# Reading a nanobody interface, substitution by substitution

The target is an HTH AraC/XylS-type domain-containing protein from Novibacillus thermophilus, possibly just one domain of it: MYPLDVQYKQFVDVQLYNSYRLLQELFDDDVMAITSKLDEKKEDQKNWMIERAEAYIQEYYTSNIKAYEVADVINVSPNYFSYLFKQKTGKKFNEYVNQLRVEEAKSLLVETPFKVSEISEQVGFQEYKYFAEVFKSLLVSRPRLIAI

The starting binder is a 125-residue nanobody: DVQLVESGGGLVNPGGSLRLSCAASGRTVSSGSMGWFRQAPGKEREFVVAIRLQPGGYDAVSLEGRFTISRDNAKNTVYLQINSLRPEDTAVYYCASAGPGGAGAGLLPRRYDYWGQGTLVTVSS

Predicted complex (target, then binder):
């Protein structure tokens, strides 16, 4: 039969083990909560950066804007901008800009007396041939909008 | 808060010239795109000319070459110069202002946030 202090030591070891496991669980929960909070803040910053980039593009898409200029606006490298912009918007920078330009061109075609060649220039295309290809591609890829 | 006041309208002879002024308050004319629109009786508001905010500067776009826009930042004023006036130029001319987040096209009335009350230009027939 073990001495009383040995049984007490074994009992204390079991209670200490259970307390250690409980503390470990509480610590793990706290770490998970802190990590989750930090991840949310990082994602919020990325979302805010892309919202700023989108606002800049919305303001200036009719000019000859470059991806590196937008990267400068949000204080990131051009490579990181390209990655982040695609990740958050699902589109490359040029695709995003072209879509905005085409949407405005549609409105101008309906609402102004400008010729198609003048409209392509006014919405920011450098070459009419490229505008025509992009415009046709976006109309064909959206049959529902054409049916209206 | 933002106010635009047009002036300089009146009766002019065909072939003449006219300069309209748009004095702005509550917003600087350099903070965004500025434009001129016109509305003849029984017609919708029509684009005339704009000075559009661009990265590193501005550009100008006009319906026709006889319309010119300019800006005086010190007076917080935008001007429309109309040359070779024609009877079909008879209309109320409106000054409009868009914030820095304008669509960049500047050719559609719905892209402008603030409007003046207009100034009448009549070209005799």

The site of interest spans two stretches of the target. One runs from helical Y56, Q58, E59 and Y60 into a loop carrying Y61, T62, S63 and I65. The other includes helical E104, S107, L108, E111 and Q122, with T112 and F114 in a loop.

All structures and binding outcomes here are computational predictions, with nothing measured. Residues are numbered sequentially along each chain, without an antibody numbering scheme. Each design is compared with the template, meaning the best design so far. At first that is the starting nanobody, which cannot be placed reliably on the target.

## L107E

This substitution puts a negative charge in place of a leucine in the binder's CDR3. The leucine has no known partners, since the template's position is unresolved.

The prediction classes L107E as affinity-reducing. The variant cannot be placed either, so contacts offer no explanation. The starting sequence stays as the template.

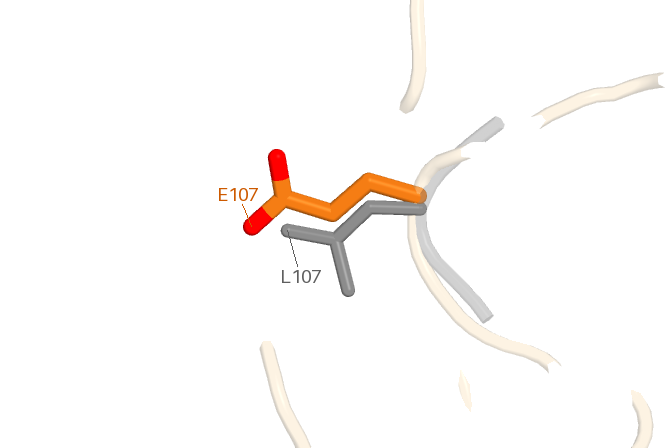
L107E, with the old binder laid onto the new pose, the old side chain gray and the new one orange; target residues would be blue, but none is close enough to draw. The close-ups each come from a single predicted structure, whose polar contacts are dashed; only those that persist from model to model count as bonds in the text.

## L108E

The same exchange moves one position along CDR3, to another leucine with no assignable contacts.

Seemingly, the L108E variant's predicted affinity is lower than the template's. Its binding mode remains uncertain. Losing a hydrophobic side chain could be the cost, but no structure backs that guess, and the leucine stays.

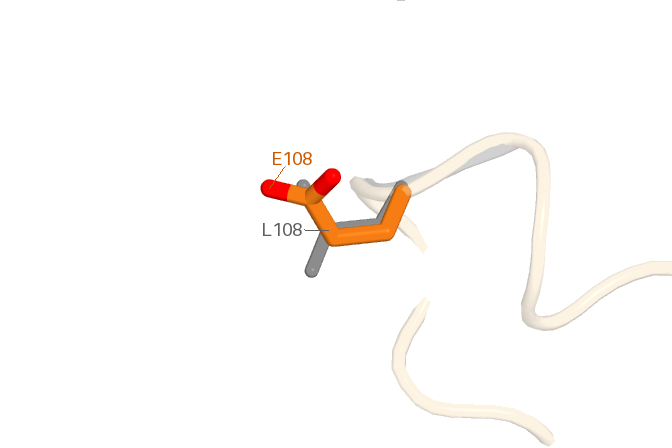
L108E, with the old binder laid onto the new pose and no target residue near enough to show.

## G104D

The binder's G104, also in CDR3 and also without known partners, gains a short acidic side chain.

The modelled hold on the target is looser, and again no dependable complex emerges. Aspartate both adds charge and restricts the backbone, and we cannot tell which matters. The template is unchanged.

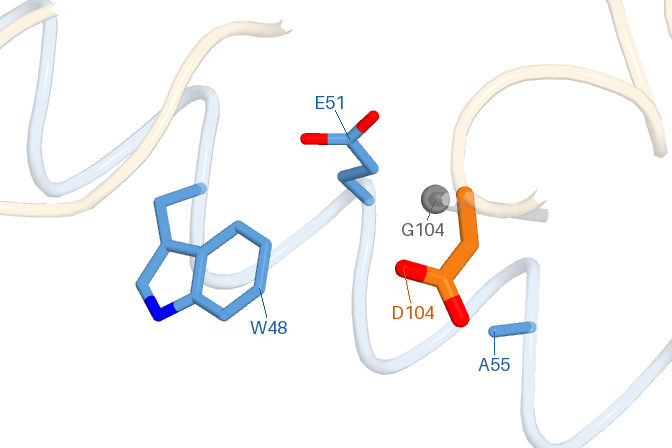
G104D, with the old binder laid onto the new pose, near target W48, E51 and A55.

## P100R

Here a rigid proline early in CDR3 becomes a long, positively charged arginine. What the proline touches in the template is unknown.

Predicted affinity after P100R stands far above the template's, and the nanobody now takes up a well-defined position. Yet R100 only grazes the target's E59, too little to explain so large a gain. Removing proline may let CDR3 adopt a shape that fits, or the positive charge may suit a site with several glutamates. P100R is carried forward as the new template.

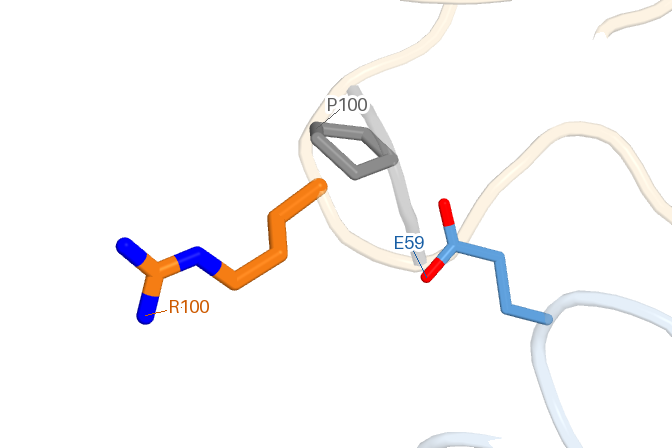
P100R, shown with target E59.

## L107I

In the new template, the binder's L107 nestles against the target's L108, F114 and Q122. Isoleucine keeps its size and hydrophobicity but moves the branch next to the backbone.

The computed effect on binding is strongly unfavorable, and the complex loses its definition. This patch probably needs leucine's particular shape, a reading that also fits the earlier result with glutamate. L107 is retained.

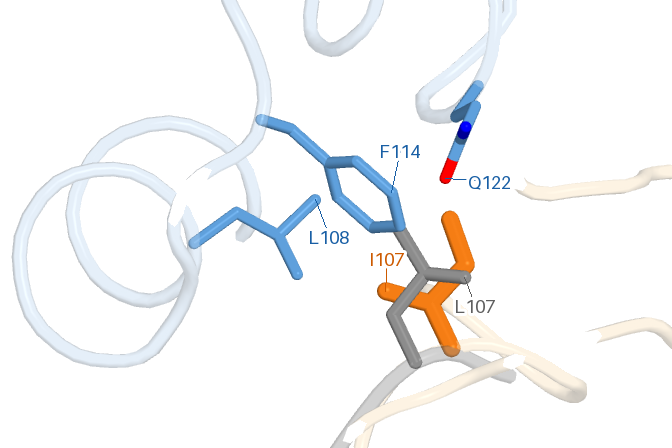
L107I, shown with target L108, F114 and Q122.

## L108Y

The binder's L108 rests against the target's own L108 and against E111. Tyrosine offers a larger, flatter side chain with a hydroxyl at its tip.

With L108Y, the binder is expected to bind much less avidly, and it can no longer be placed with confidence. A rigid ring may be hard to accommodate against this helix. Since glutamate also fared poorly, the position seems to favor a compact nonpolar group. The substitution is dropped.

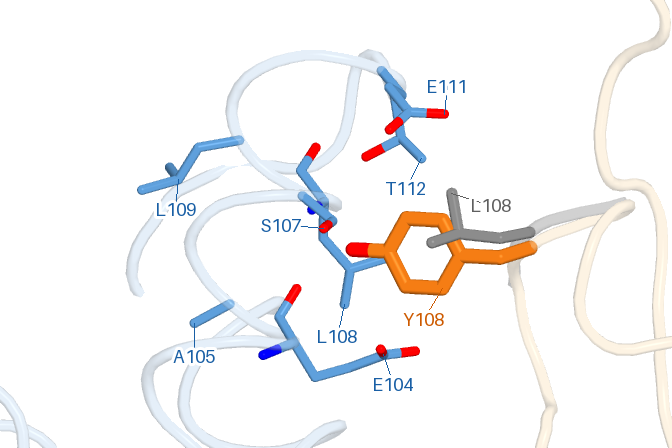
L108Y, with the variant laid onto the earlier design's pose, among target residues including S107, L108, E111 and T112.

## G104R

The binder's G104 makes a backbone hydrogen bond to the target's T62. This design gives it a long, positively charged side chain.

The prediction classes G104R as sharply affinity-reducing, with no reliable binding mode left. Both an acidic and a basic replacement have now ranked below glycine, so the sign of the charge is unlikely to be the issue. More plausibly, the loop needs glycine's small size or backbone freedom to approach T62. The glycine stays.

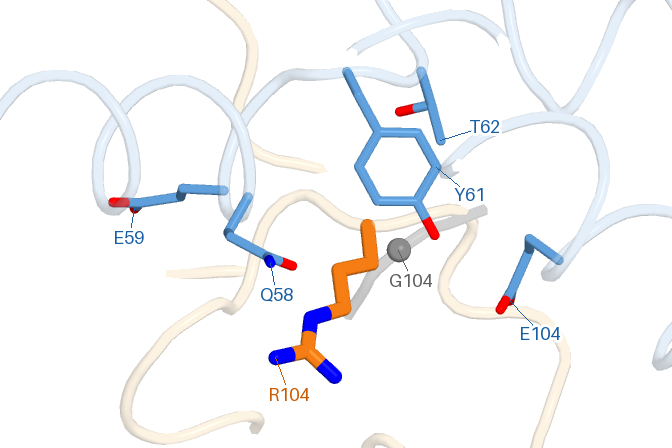
G104R, shown with target Q58, E59, Y61, T62 and E104.

## L108I

Back at the binder's L108, which lies against target L108 and E111, the replacement is leucine's isomer, isoleucine.

The L108I variant's predicted affinity appears far lower than the template's, and its position becomes uncertain. Hydrophobicity and volume are preserved, so they are apparently not enough. With glutamate, tyrosine and isoleucine all falling short, the likeliest requirement is leucine's own geometry. The template still carries only P100R.

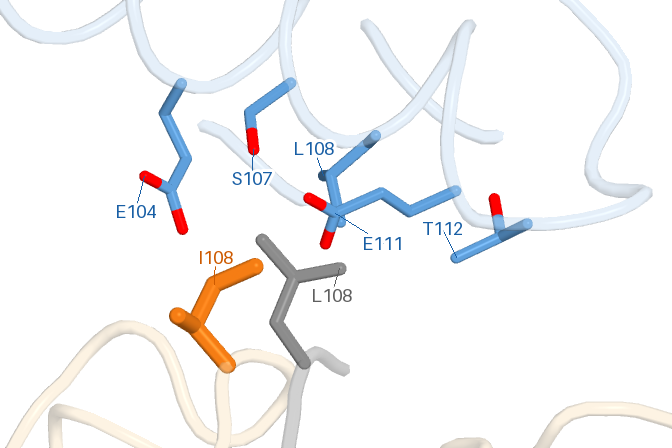
L108I, shown with target E104, S107, L108, E111 and T112.

## Q54R

In CDR2, the binder's Q54 hydrogen-bonds to the target's S63. Arginine is longer, is charged and has more groups that can donate hydrogen bonds.

The modelled hold on the target is tighter. R54 keeps a bond to S63 and also reaches T62, while the neighboring binder residue P55 settles against S63. Arginine's reach probably suits the hydroxyl and backbone oxygens of this polar loop, and the added proline contact may help too. The template becomes Q54R/P100R.

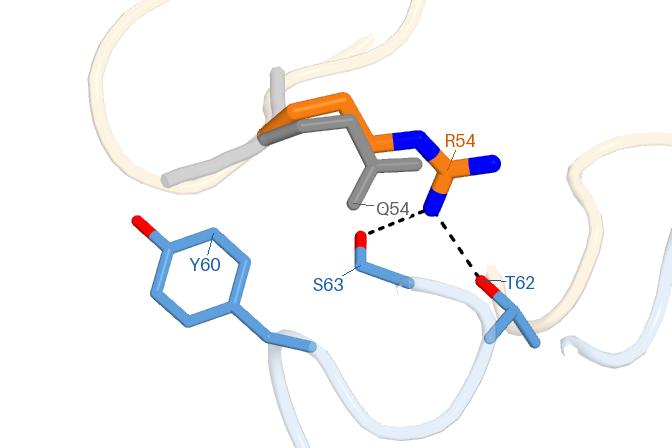
Q54R, shown with target Y60, T62 and S63.

## L107I with R54 in place

L107I is now tested on the updated template, where the binder's L107 still sits against target L108, F114 and Q122.

Predicted affinity stands far below the template's, and the placement is once more unreliable. The added CDR2 contacts do not compensate, which strengthens the inference that leucine's shape matters here. L107 stays.

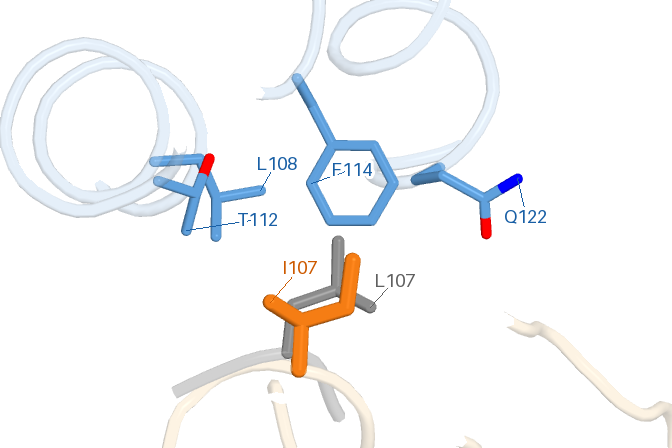
L107I, with the variant laid onto the earlier design's pose, near target L108, T112, F114 and Q122.

## G106E

The binder's G106 lies in CDR3 just before the two leucines and only brushes the target's E104. The substitution gives it an acidic side chain.

The computed effect is strongly unfavorable, leaving no well-defined complex. So light a contact does not explain the loss by itself. The new carboxylate may repel target E104, or the loop may need glycine to turn and present its leucines. G106E is not kept.

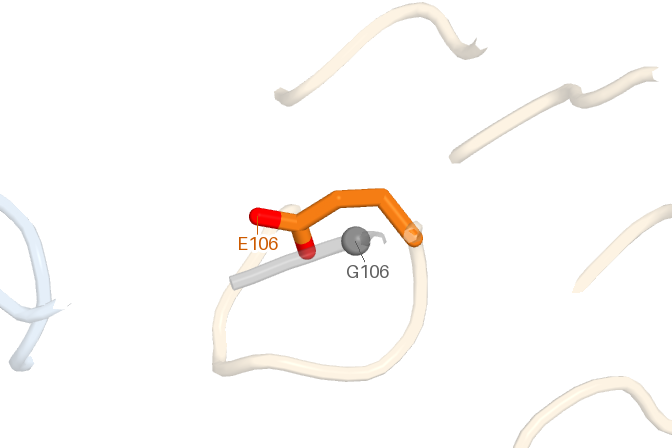
G106E, with no target residue close enough to be drawn.

## R52G

R52, in the binder's CDR2, hydrogen-bonds to the target's Q122. Glycine removes its side chain altogether.

With R52G, the binder is expected to bind far less avidly, and its position can no longer be pinned down. The lost bond to Q122 is a plausible cause, although glycine also removes a positive charge and may loosen CDR2. R52 remains in the template.

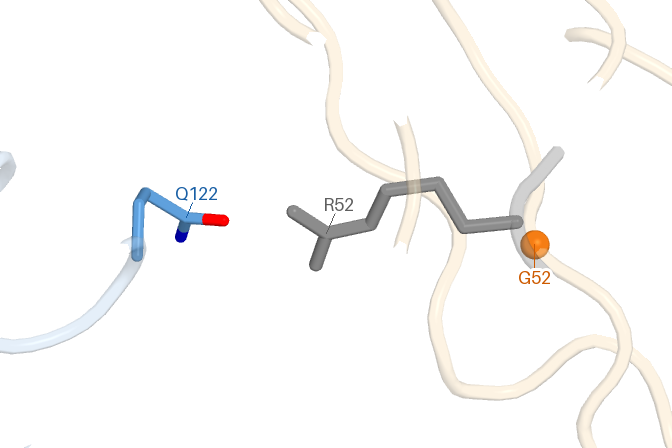
R52G, with the variant laid onto the earlier design's pose, beside target Q122.

## A105S

The binder's A105, in CDR3, makes a backbone hydrogen bond to the target's E104 and lies against both E104 and Q122. Serine adds just a hydroxyl.

The prediction classes A105S as affinity-enhancing. S105 keeps the backbone bond and the close contact with E104 and adds a side-chain hydrogen bond to it, while the contact with Q122 drops away. A small donor beside a glutamate seems worth that trade, probably because it asks for little extra room. The template becomes Q54R/P100R/A105S.

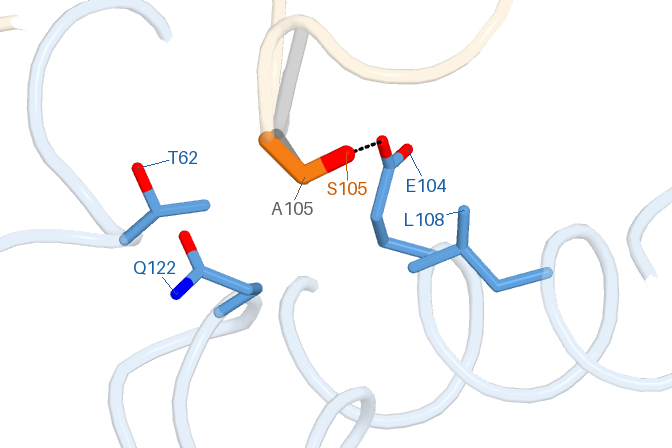
A105S, shown with target T62, E104, L108 and Q122.

## R111Y

The binder's R111, in CDR3, forms a salt bridge with the target's E104 and a hydrogen bond to Y61, linking the two stretches of the site. Tyrosine can hydrogen-bond but has no charge.

The R111Y variant's predicted affinity comes out far lower than the template's. Y111 lies against E104 and hydrogen-bonds to it, but the salt bridge and the bond to Y61 are gone. Elsewhere, binder L53 loses contact with target E59 and Y60, and binder S105 no longer sits snugly against E104. This suggests that the arginine helps seat both CDRs, and it is retained.

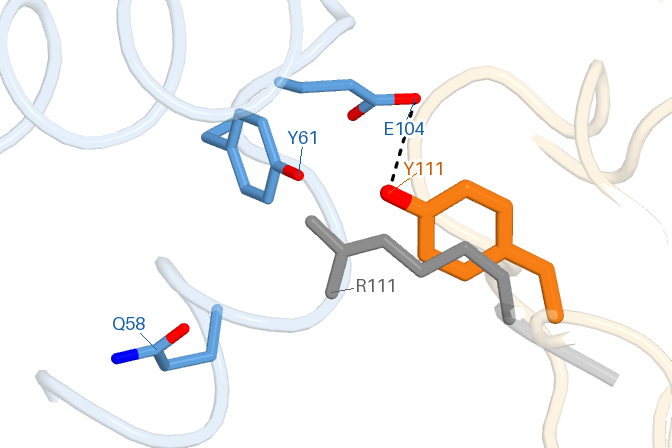
R111Y, shown with target Q58, Y61 and E104.

## L53K

L53, in the binder's CDR2, leans on the target's E59 and Y60. Lysine replaces its branched hydrocarbon with a flexible chain ending in a positive charge.

The modelled hold on the target is about the same. K53 forms a salt bridge with E59 but gives up leucine's packing against E59 and Y60, and the two changes appear to cancel. With no clear gain, the template keeps L53.

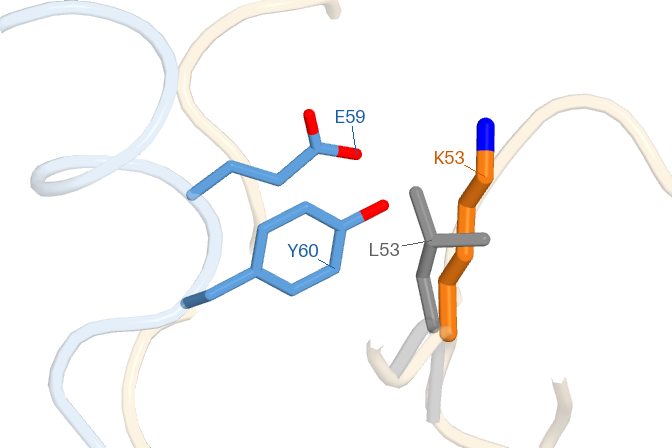
L53K, shown with target E59 and Y60.

## The best design and what the target wants

The best design is Q54R/P100R/A105S, predicted to bind far better than the starting nanobody and through a confidently modelled interface: DVQLVESGGGLVNPGGSLRLSCAASGRTVSSGSMGWFRQAPGKEREFVVAIRLRPGGYDAVSLEGRFTISRDNAKNTVYLQINSLRPEDTAVYYCASAGRGGAGSGLLPRRYDYWGQGTLVTVSS

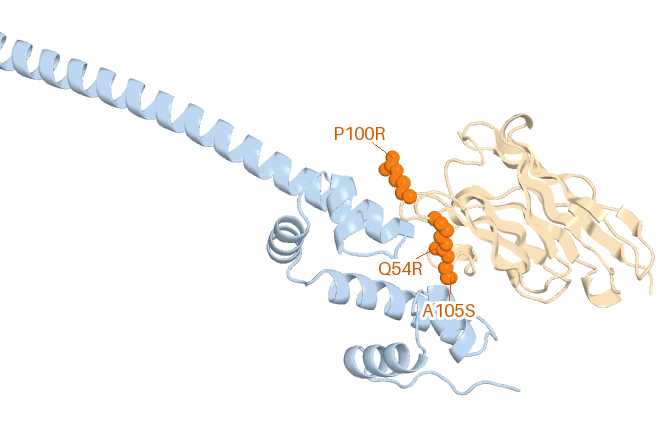
The whole final complex, with the target pale blue, the binder pale orange and the side chains that differ from the start as orange spheres.

The predictions favor a hydrophobic center made of leucines. Binder L107 meets target L108, F114 and Q122, while binder L108 meets target S107, L108 and E111. Framework F47 also covers target F114, though it is untested.

Around that center, they favor arginines and a small hydrogen-bond donor. Target E104 pairs with binder R111 and S105, with R111 also reaching Y61. Binder R52 bonds to target Q122, and binder R54 to T62 and S63. Binder R110, also untested, bonds to target S107 and forms a salt bridge with E111. Binder P55 rests against target Y60 and S63, and position 53 accepts either leucine for packing or lysine for a salt bridge to E59.

Loop shape appears to matter as well. The predictions favor glycine at binder positions 104 and 106, and arginine over proline at 100, even though R100 makes little direct contact. They argue against charged side chains at those glycines, glutamate in place of either CDR3 leucine, and giving up R52 or R111. Even isoleucine, the most conservative-looking stand-in for L107 or L108 of the binder, carries a large predicted cost.